# Mutating a minibinder against a hemerythrin-like protein

A tyrosine, the second of an adjacent pair, sits at the heart of this site, within reach of two binder helices. It belongs to a hemerythrin-like domain-containing protein from unclassified Thermoplasmatales, here the target of an 86-residue minibinder.

Target: MEEPISAEHSELMTLLYTAEQESHDNSGVIKEVASVFSGHADREEETLVPVLGFMKEWFSGSKQVDVSFLKAKANEFRLEVGTMINEHAQILKLFDEMSTGGEKDACLLSNLRKFMKRHSVIEEYYFYPMATYACKIIDGL

Starting binder: QNEDEDDEDFKAVIKELKKNLKAAKKILKDDDDGGDSDDDKKILRKIFEDFKDFFKEYDKEAADAFEDLIDAFDKTFDDDDDEDAQ

Structure prediction before any mutation:
Amino acid sequence: MEEPISAEHSELMTLLYTAEQESHDNSGVIKEVASVFSGHADREEETLVPVLGFMKEWFSGSKQVDVSFLKAKANEFRLEVGTMINEHAQILKLFDEMSTGGEKDACLLSNLRKFMKRHSVIEEYYFYPMATYACKIIDGL
Amino acid sequence: QNEDEDDEDFKAVIKELKKNLKAAKKILKDDDDGGDSDDDKKILRKIFEDFKDFFKEYDKEAADAFEDLIDAFDKTFDDDDDEDAQ
Repeated sequence: MEEPISAEHSELMTLLYTAEQESHDNSGVIKEVASVFSGHADREEETLVPVLGFMKEWFSGSKQVDVSFLKAKANEFRLEVGTMINEHAQILKLFDEMSTGGEKDACLLSNLRKFMKRHSVIEEYYFYPMATYACKIIDGL
Repeated sequence: QNEDEDDEDFKAVIKELKKNLKAAKKILKDDDDGGDSDDDKKILRKIFEDFKDFFKEYDKEAADAFEDLIDAFDKTFDDDDDEDAQ
């Protein structure tokens, strides 16, 4: 359930690093995107991922869950989800500030922006609502 | 013990995911006029299939709700092709 989140984090970090090395005009801005996204990914790995991972344990019938840990993670997710949404917006705004000179940079930036936007939509419209539901289950433990 | 509340909470989140389909389609289409929206569709659909397959072993009613979401996704995203033909 949560495995696609970590997979996209790893792939996007790799693509951002590659784009920074290959960009003619935008390597500095791409480095700033990578910095924001790295912090964003770390935040999700510490909150979103454990909360969604709980659903696997809960629905598989495991009653041996660390309730204190999960309630802490649910609280952290609720406190951080607004920040994570703002990080998506900040990253996409940084893409809009990039120079699109040269045909290679335009294709490179377009593909990376597309992937980042898809990642943001998937999280904001599907994973965050599912995590909010998981938090309600955790509250009842 | 709280099964009625949990059932209503689950139904509410499924309703929210269905409502989000048109917004998600619009966002993904507006910035990606380069013609590779099929990858976005495939990736998003796979996420819903993975949710369904997860629940299939443990909660058939939940798996059926994700099947309904996949059907709504297919209807929502299939309307996209007519505008690209122009």

That tyrosine is the target's Y126. Binder helix 1 runs past it, from target Y133 to a basic patch around K117 and R118, while helix 2 extends from R118 to F59. All structures and binding outcomes here come from computation, and none is an experimental measurement. Mutations are always in the binder, and each mutant is built on and compared with the best design so far.

## I43A

I43, in helix 2, rests against target R118. With alanine there, the design is predicted to bind better, and the mutation is carried forward. A43 still touches R118, binder I47 reaches target P4, and helix 1 gains backbone hydrogen bonds to target K117 and Y126. The smaller side chain may let the helices settle more favorably.

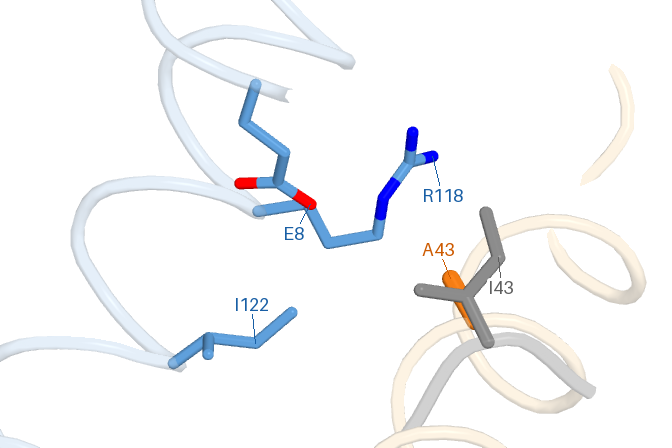
I43A beside target E8, R118 and I122, with the old side chain gray, the new one orange and target residues blue. The close-ups each come from a single predicted structure, whose polar contacts are dashed; only those that persist from model to model count as bonds in the text.

## F66N

F66, in helix 3, contacts target M130. The asparagine mutant ranks far worse and has no reliably modelled placement on the target. A small polar amide is probably a poor substitute for a ring that covers methionine and may also support the binder's core.

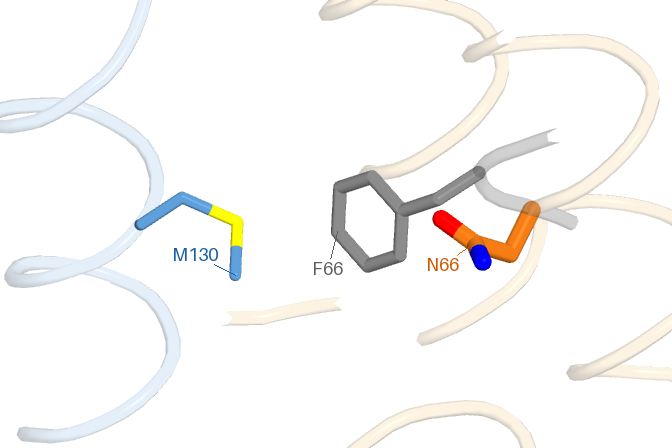
F66N with target M130.

## L28W/G35M

L28, in helix 1, lies against target R118 and V121, while loop residue G35 grazes target K114. This mutant is a much poorer predicted binder. W28 keeps V121 but loses R118, and M35 finds no lasting partner. Tryptophan may be too bulky here, though either mutation could be responsible.

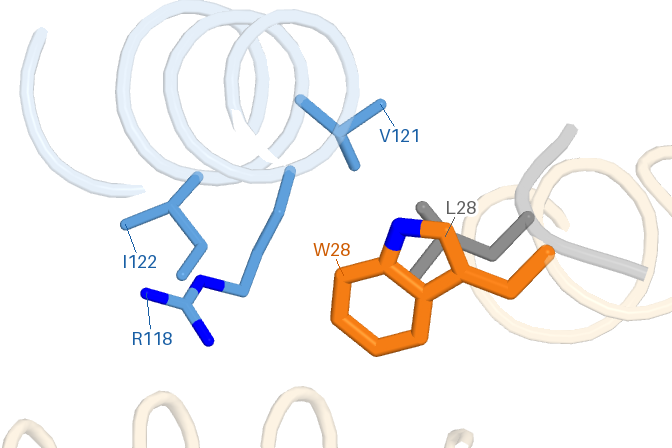
L28W near target R118, V121 and I122.

## F66Y

Tyrosine adds a hydroxyl to the F66 ring that meets target M130. The modelled interface deteriorates. Y66 only brushes M130, and helix 1's new backbone hydrogen bonds disappear. Together with F66N, this suggests a position that prefers a wholly nonpolar side chain.

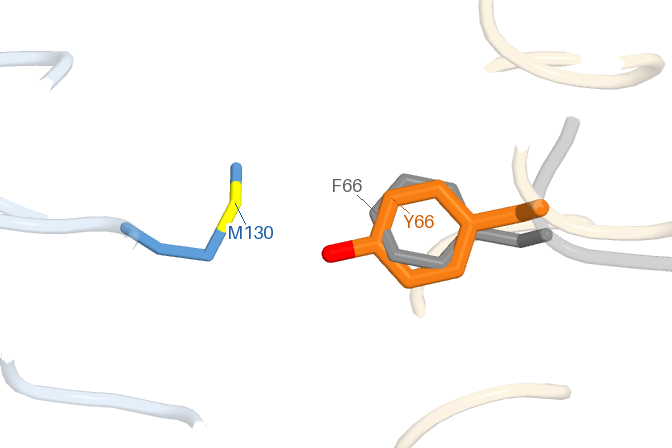
F66Y next to target M130.

## N20M/F51L

N20, in helix 1, hydrogen-bonds to the backbone of target Y125 and touches both Y125 and Y126. F51, in helix 2, contacts target M1, F127 and M130. The double mutant ranks far worse, and its binding position is uncertain. Methionine cannot replace the amide's hydrogen bond and leucine offers less nonpolar surface, but their effects cannot be separated.

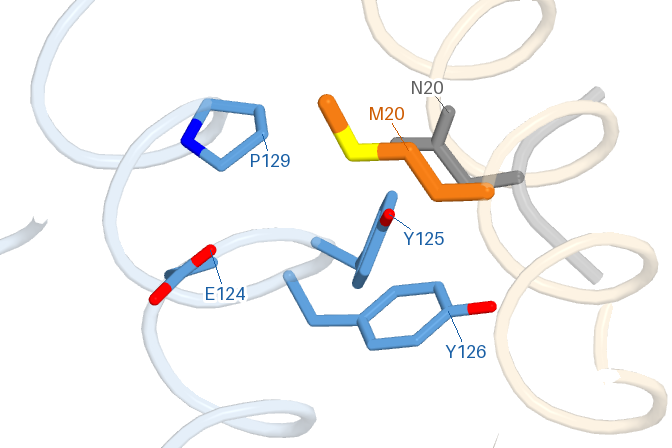
N20M, laid onto the earlier design's pose, with target E124, Y125, Y126 and P129.

## F55Y

F55, in helix 2, nestles against target M1 and F59. Tyrosine here is predicted to bind much worse, and no dependable arrangement of the complex emerges. The added hydroxyl may crowd this nonpolar patch or be buried without a partner.

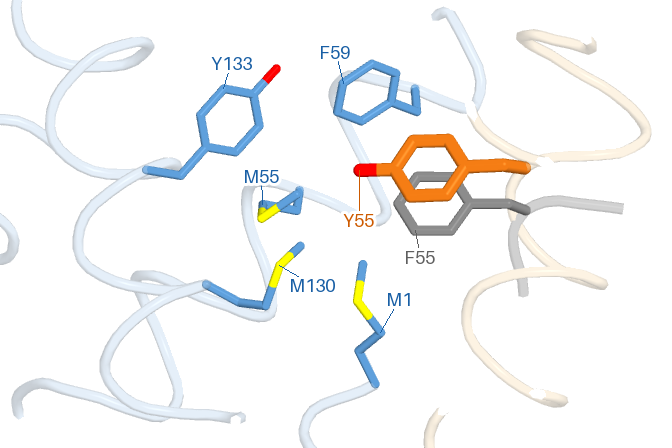
F55Y among target M1, M55, F59, M130 and Y133.

## V13I/F48N

V13, in helix 1, touches target P129, M130 and Y133, and F48, in helix 2, leans on target Y126. The modelled interface deteriorates sharply. I13 loses M130, while N48 stays against Y126 and hydrogen-bonds to it. That bond evidently does not make up for the cost, which could come from crowding at 13, polarity at 48, or both.

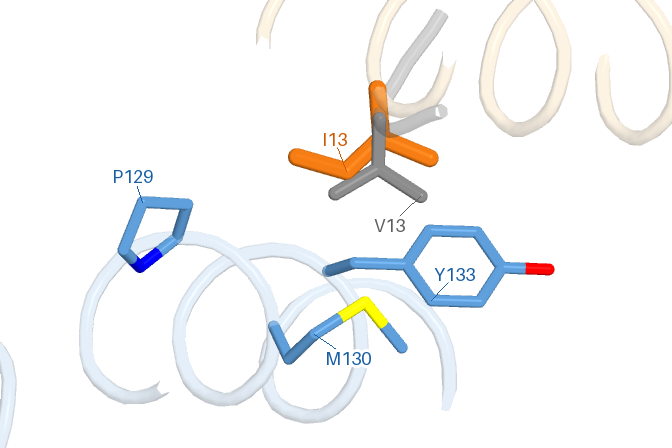
V13I facing target P129, M130 and Y133.

## F10L/L28S

F10, in helix 1, meets target Y133, and L28 covers target R118 and V121. Shrinking both gives a far poorer predicted binder whose place on the target is unresolved. Nonpolar surface is lost near both ends of the helix, and this mutant alone cannot show which loss matters.

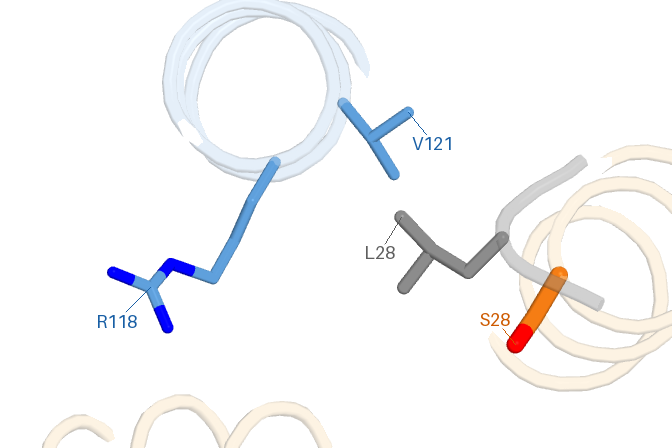
L28S with target R118 and V121.

## Y58M

Y58, in helix 2, lies across target F59 and S60. The methionine mutant ranks much worse. M58 holds F59 but not S60, and binder V13, I27 and L28 also shed contacts. Losing the ring may shift how the whole binder sits.

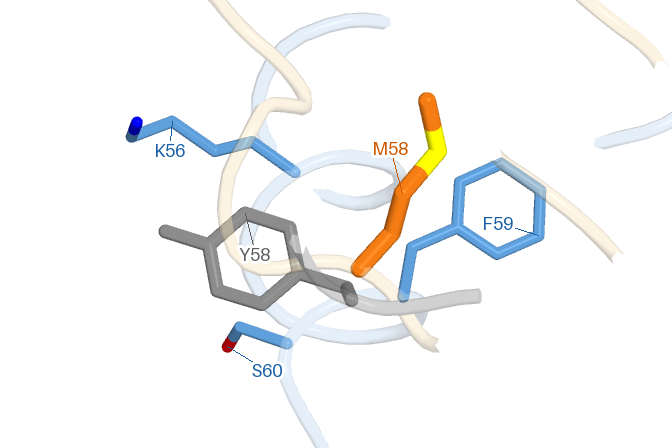
Y58M beside target K56, F59 and S60.

## D36Q/S37A

Loop residues D36 and S37 both skim target K114. Predicted binding is about the same after this pair of mutations, which is not kept. Q36 rests on K114, A37 makes no persistent contact, and binder D33 forms a salt bridge with the lysine. The acidic loop seems able to swap partners at little cost.

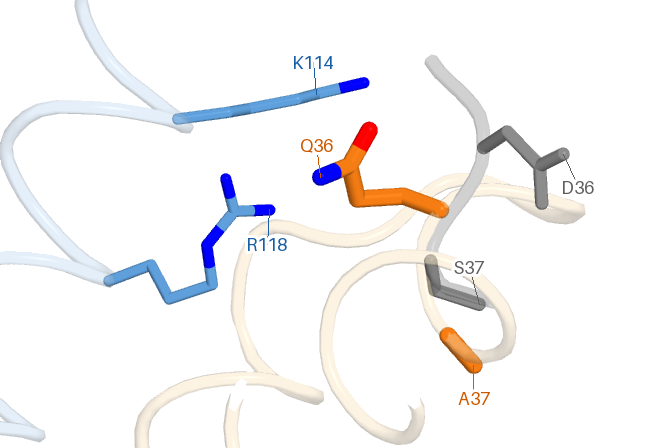
D36Q/S37A near target K114 and R118.

## N20D

Aspartate keeps the shape of N20, which hydrogen-bonds to the backbone of target Y125, but adds a negative charge. The mutant is predicted to bind far worse. D20 still touches Y125, yet the hydrogen bond and the Y126 contact are gone, and neighboring binder residues lose contacts with target P129 and M130. A backbone carbonyl needs a donor, which asparagine probably supplies and aspartate cannot.

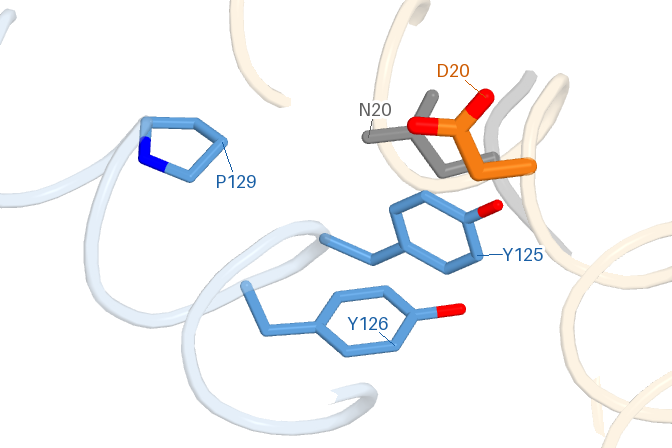
N20D with target Y125, Y126 and P129.

## F10L/F48L

Leucine replaces F10, against target Y133, and F48, against target Y126. The modelled interface improves, and both mutations join I43A in the best design so far. Each leucine keeps its tyrosine. Binder D9 now reaches target K136, L44 reaches R118 and I47 reaches Y126, although N20 loses touch with Y126. Smaller nonpolar side chains may allow a closer fit, but neither mutation can be credited alone. F10L's presence here also points to L28S as the likelier problem in their earlier pairing.

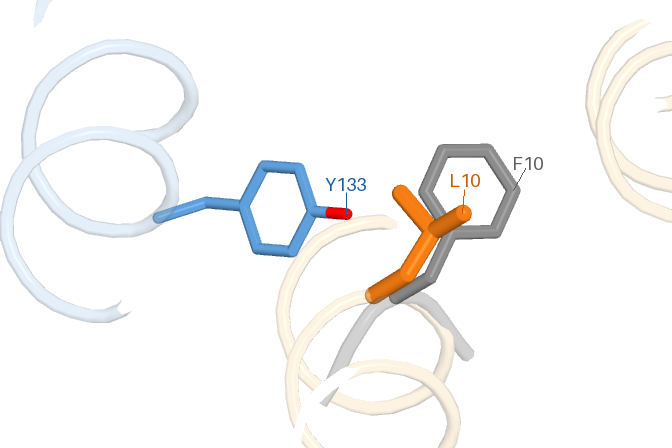
F10L against target Y133.

## F54I

F54, in helix 2, spans target M1, M55, K56 and F59. Isoleucine makes a poorer predicted binder. I54 retains only M1 and F59, and binder L44 and I47 lose contacts farther along the helix. The shorter, branched side chain probably cannot cover so broad a patch.

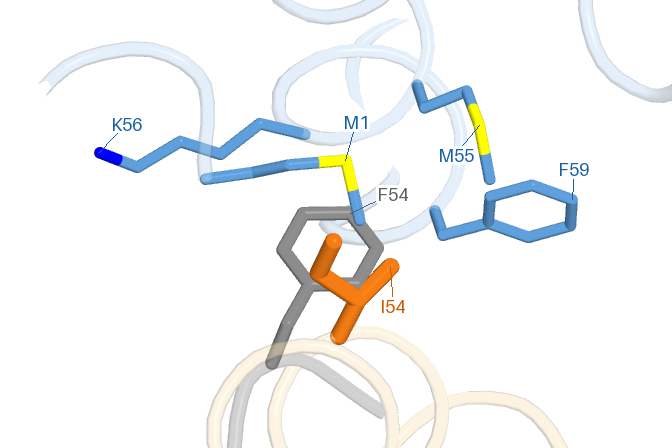
F54I among target M1, M55, K56 and F59.

## Y58G

Glycine removes the Y58 side chain that contacts target F59 and S60. This mutant ranks worse. G58 makes a backbone-to-backbone hydrogen bond with F59, but the S60 contact goes and binder F54 slips off F59. Both replacements at 58 suggest that the ring is useful. The contacts do not settle why methionine's penalty, on an earlier design, is larger.

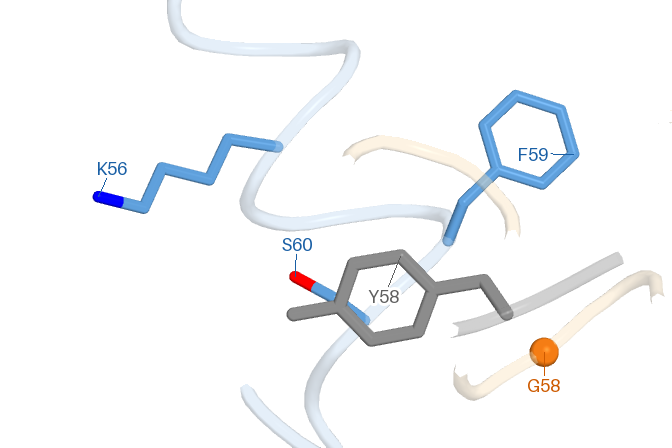
Y58G near target K56, F59 and S60.

## L10A/E16D

These mutations shorten L10, which touches target Y133, and E16, which touches target P129, both in helix 1. The result is predicted to bind much worse. A10 still meets Y133, but D16 has no stable partner. Aspartate's shorter reach and weaker helix preference could be to blame, as could alanine's small surface.

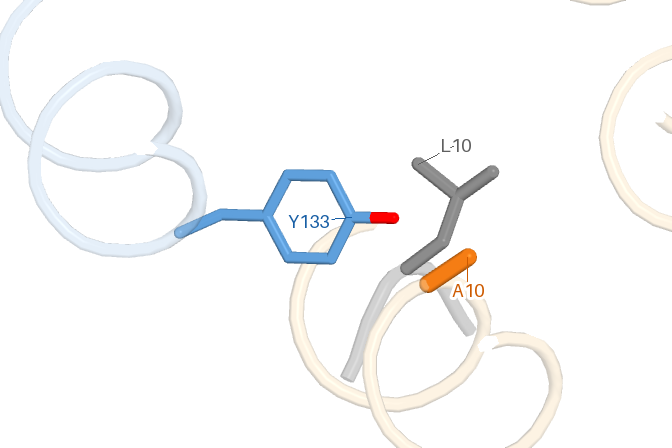
L10A beside target Y133.

## L28H

L28 now lies against target K117, R118 and V121. With histidine, the modelled interface deteriorates greatly. H28 holds no consistent contact, and binder D31 loses its salt bridges to target R113 and K117. Leucine probably suits the valine and the nonpolar stems of the basic residues, a reading consistent with the tryptophan and serine mutants too.

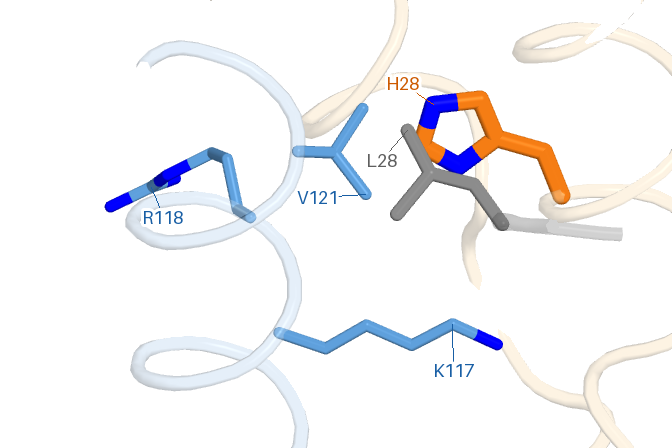
L28H facing target K117, R118 and V121.

## The resulting design

The overall best design carries F10L/I43A/F48L. It ranks far better than the start, and its interface is predicted with confidence.

Final binder: QNEDEDDEDLKAVIKELKKNLKAAKKILKDDDDGGDSDDDKKALRKILEDFKDFFKEYDKEAADAFEDLIDAFDKTFDDDDDEDAQ

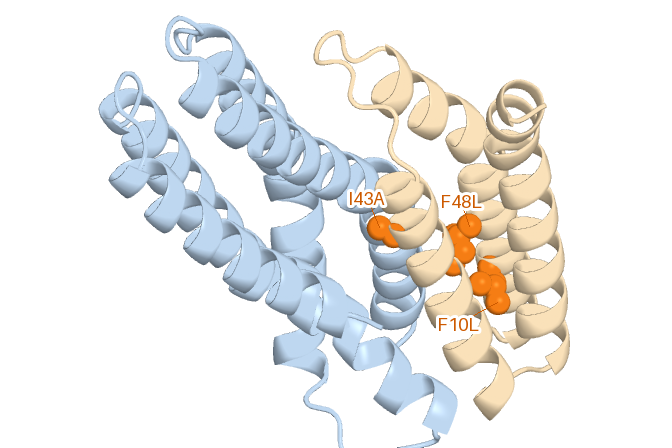
The whole final complex, with the target pale blue, the binder pale orange and side chains that differ from the start as orange spheres.

## What this target wants

The predictions favor a broad nonpolar face with aromatic rings at one end: binder F54, F55 and Y58 around target F59, and F66 on target M130. Binder F51 belongs to this cluster, though it is never mutated alone. Adding a hydroxyl at 55 or 66, or removing the ring at 54, 58 or 66, is disfavored.

Along helix 1, they favor asparagine at 20 for the backbone of target Y125, and leucine at 28 for target K117, R118 and V121. Avoid aspartate at 20, and be wary of polar or bulky residues at 28. Binder V13 and E16 are worth keeping beside target P129, although that evidence comes from double mutants.

Smaller nonpolar residues are favored elsewhere: alanine at 43 beside target R118 and, as a pair, leucines at 10 and 48 against target Y133 and Y126. Binder D31 and D40 complement the target's basic patch but go untested, while loop positions 36 and 37 appear tolerant. New hydrogen bonds, as at 48 and 58, do not rescue the predicted binding of mutants that give up nonpolar side-chain surface.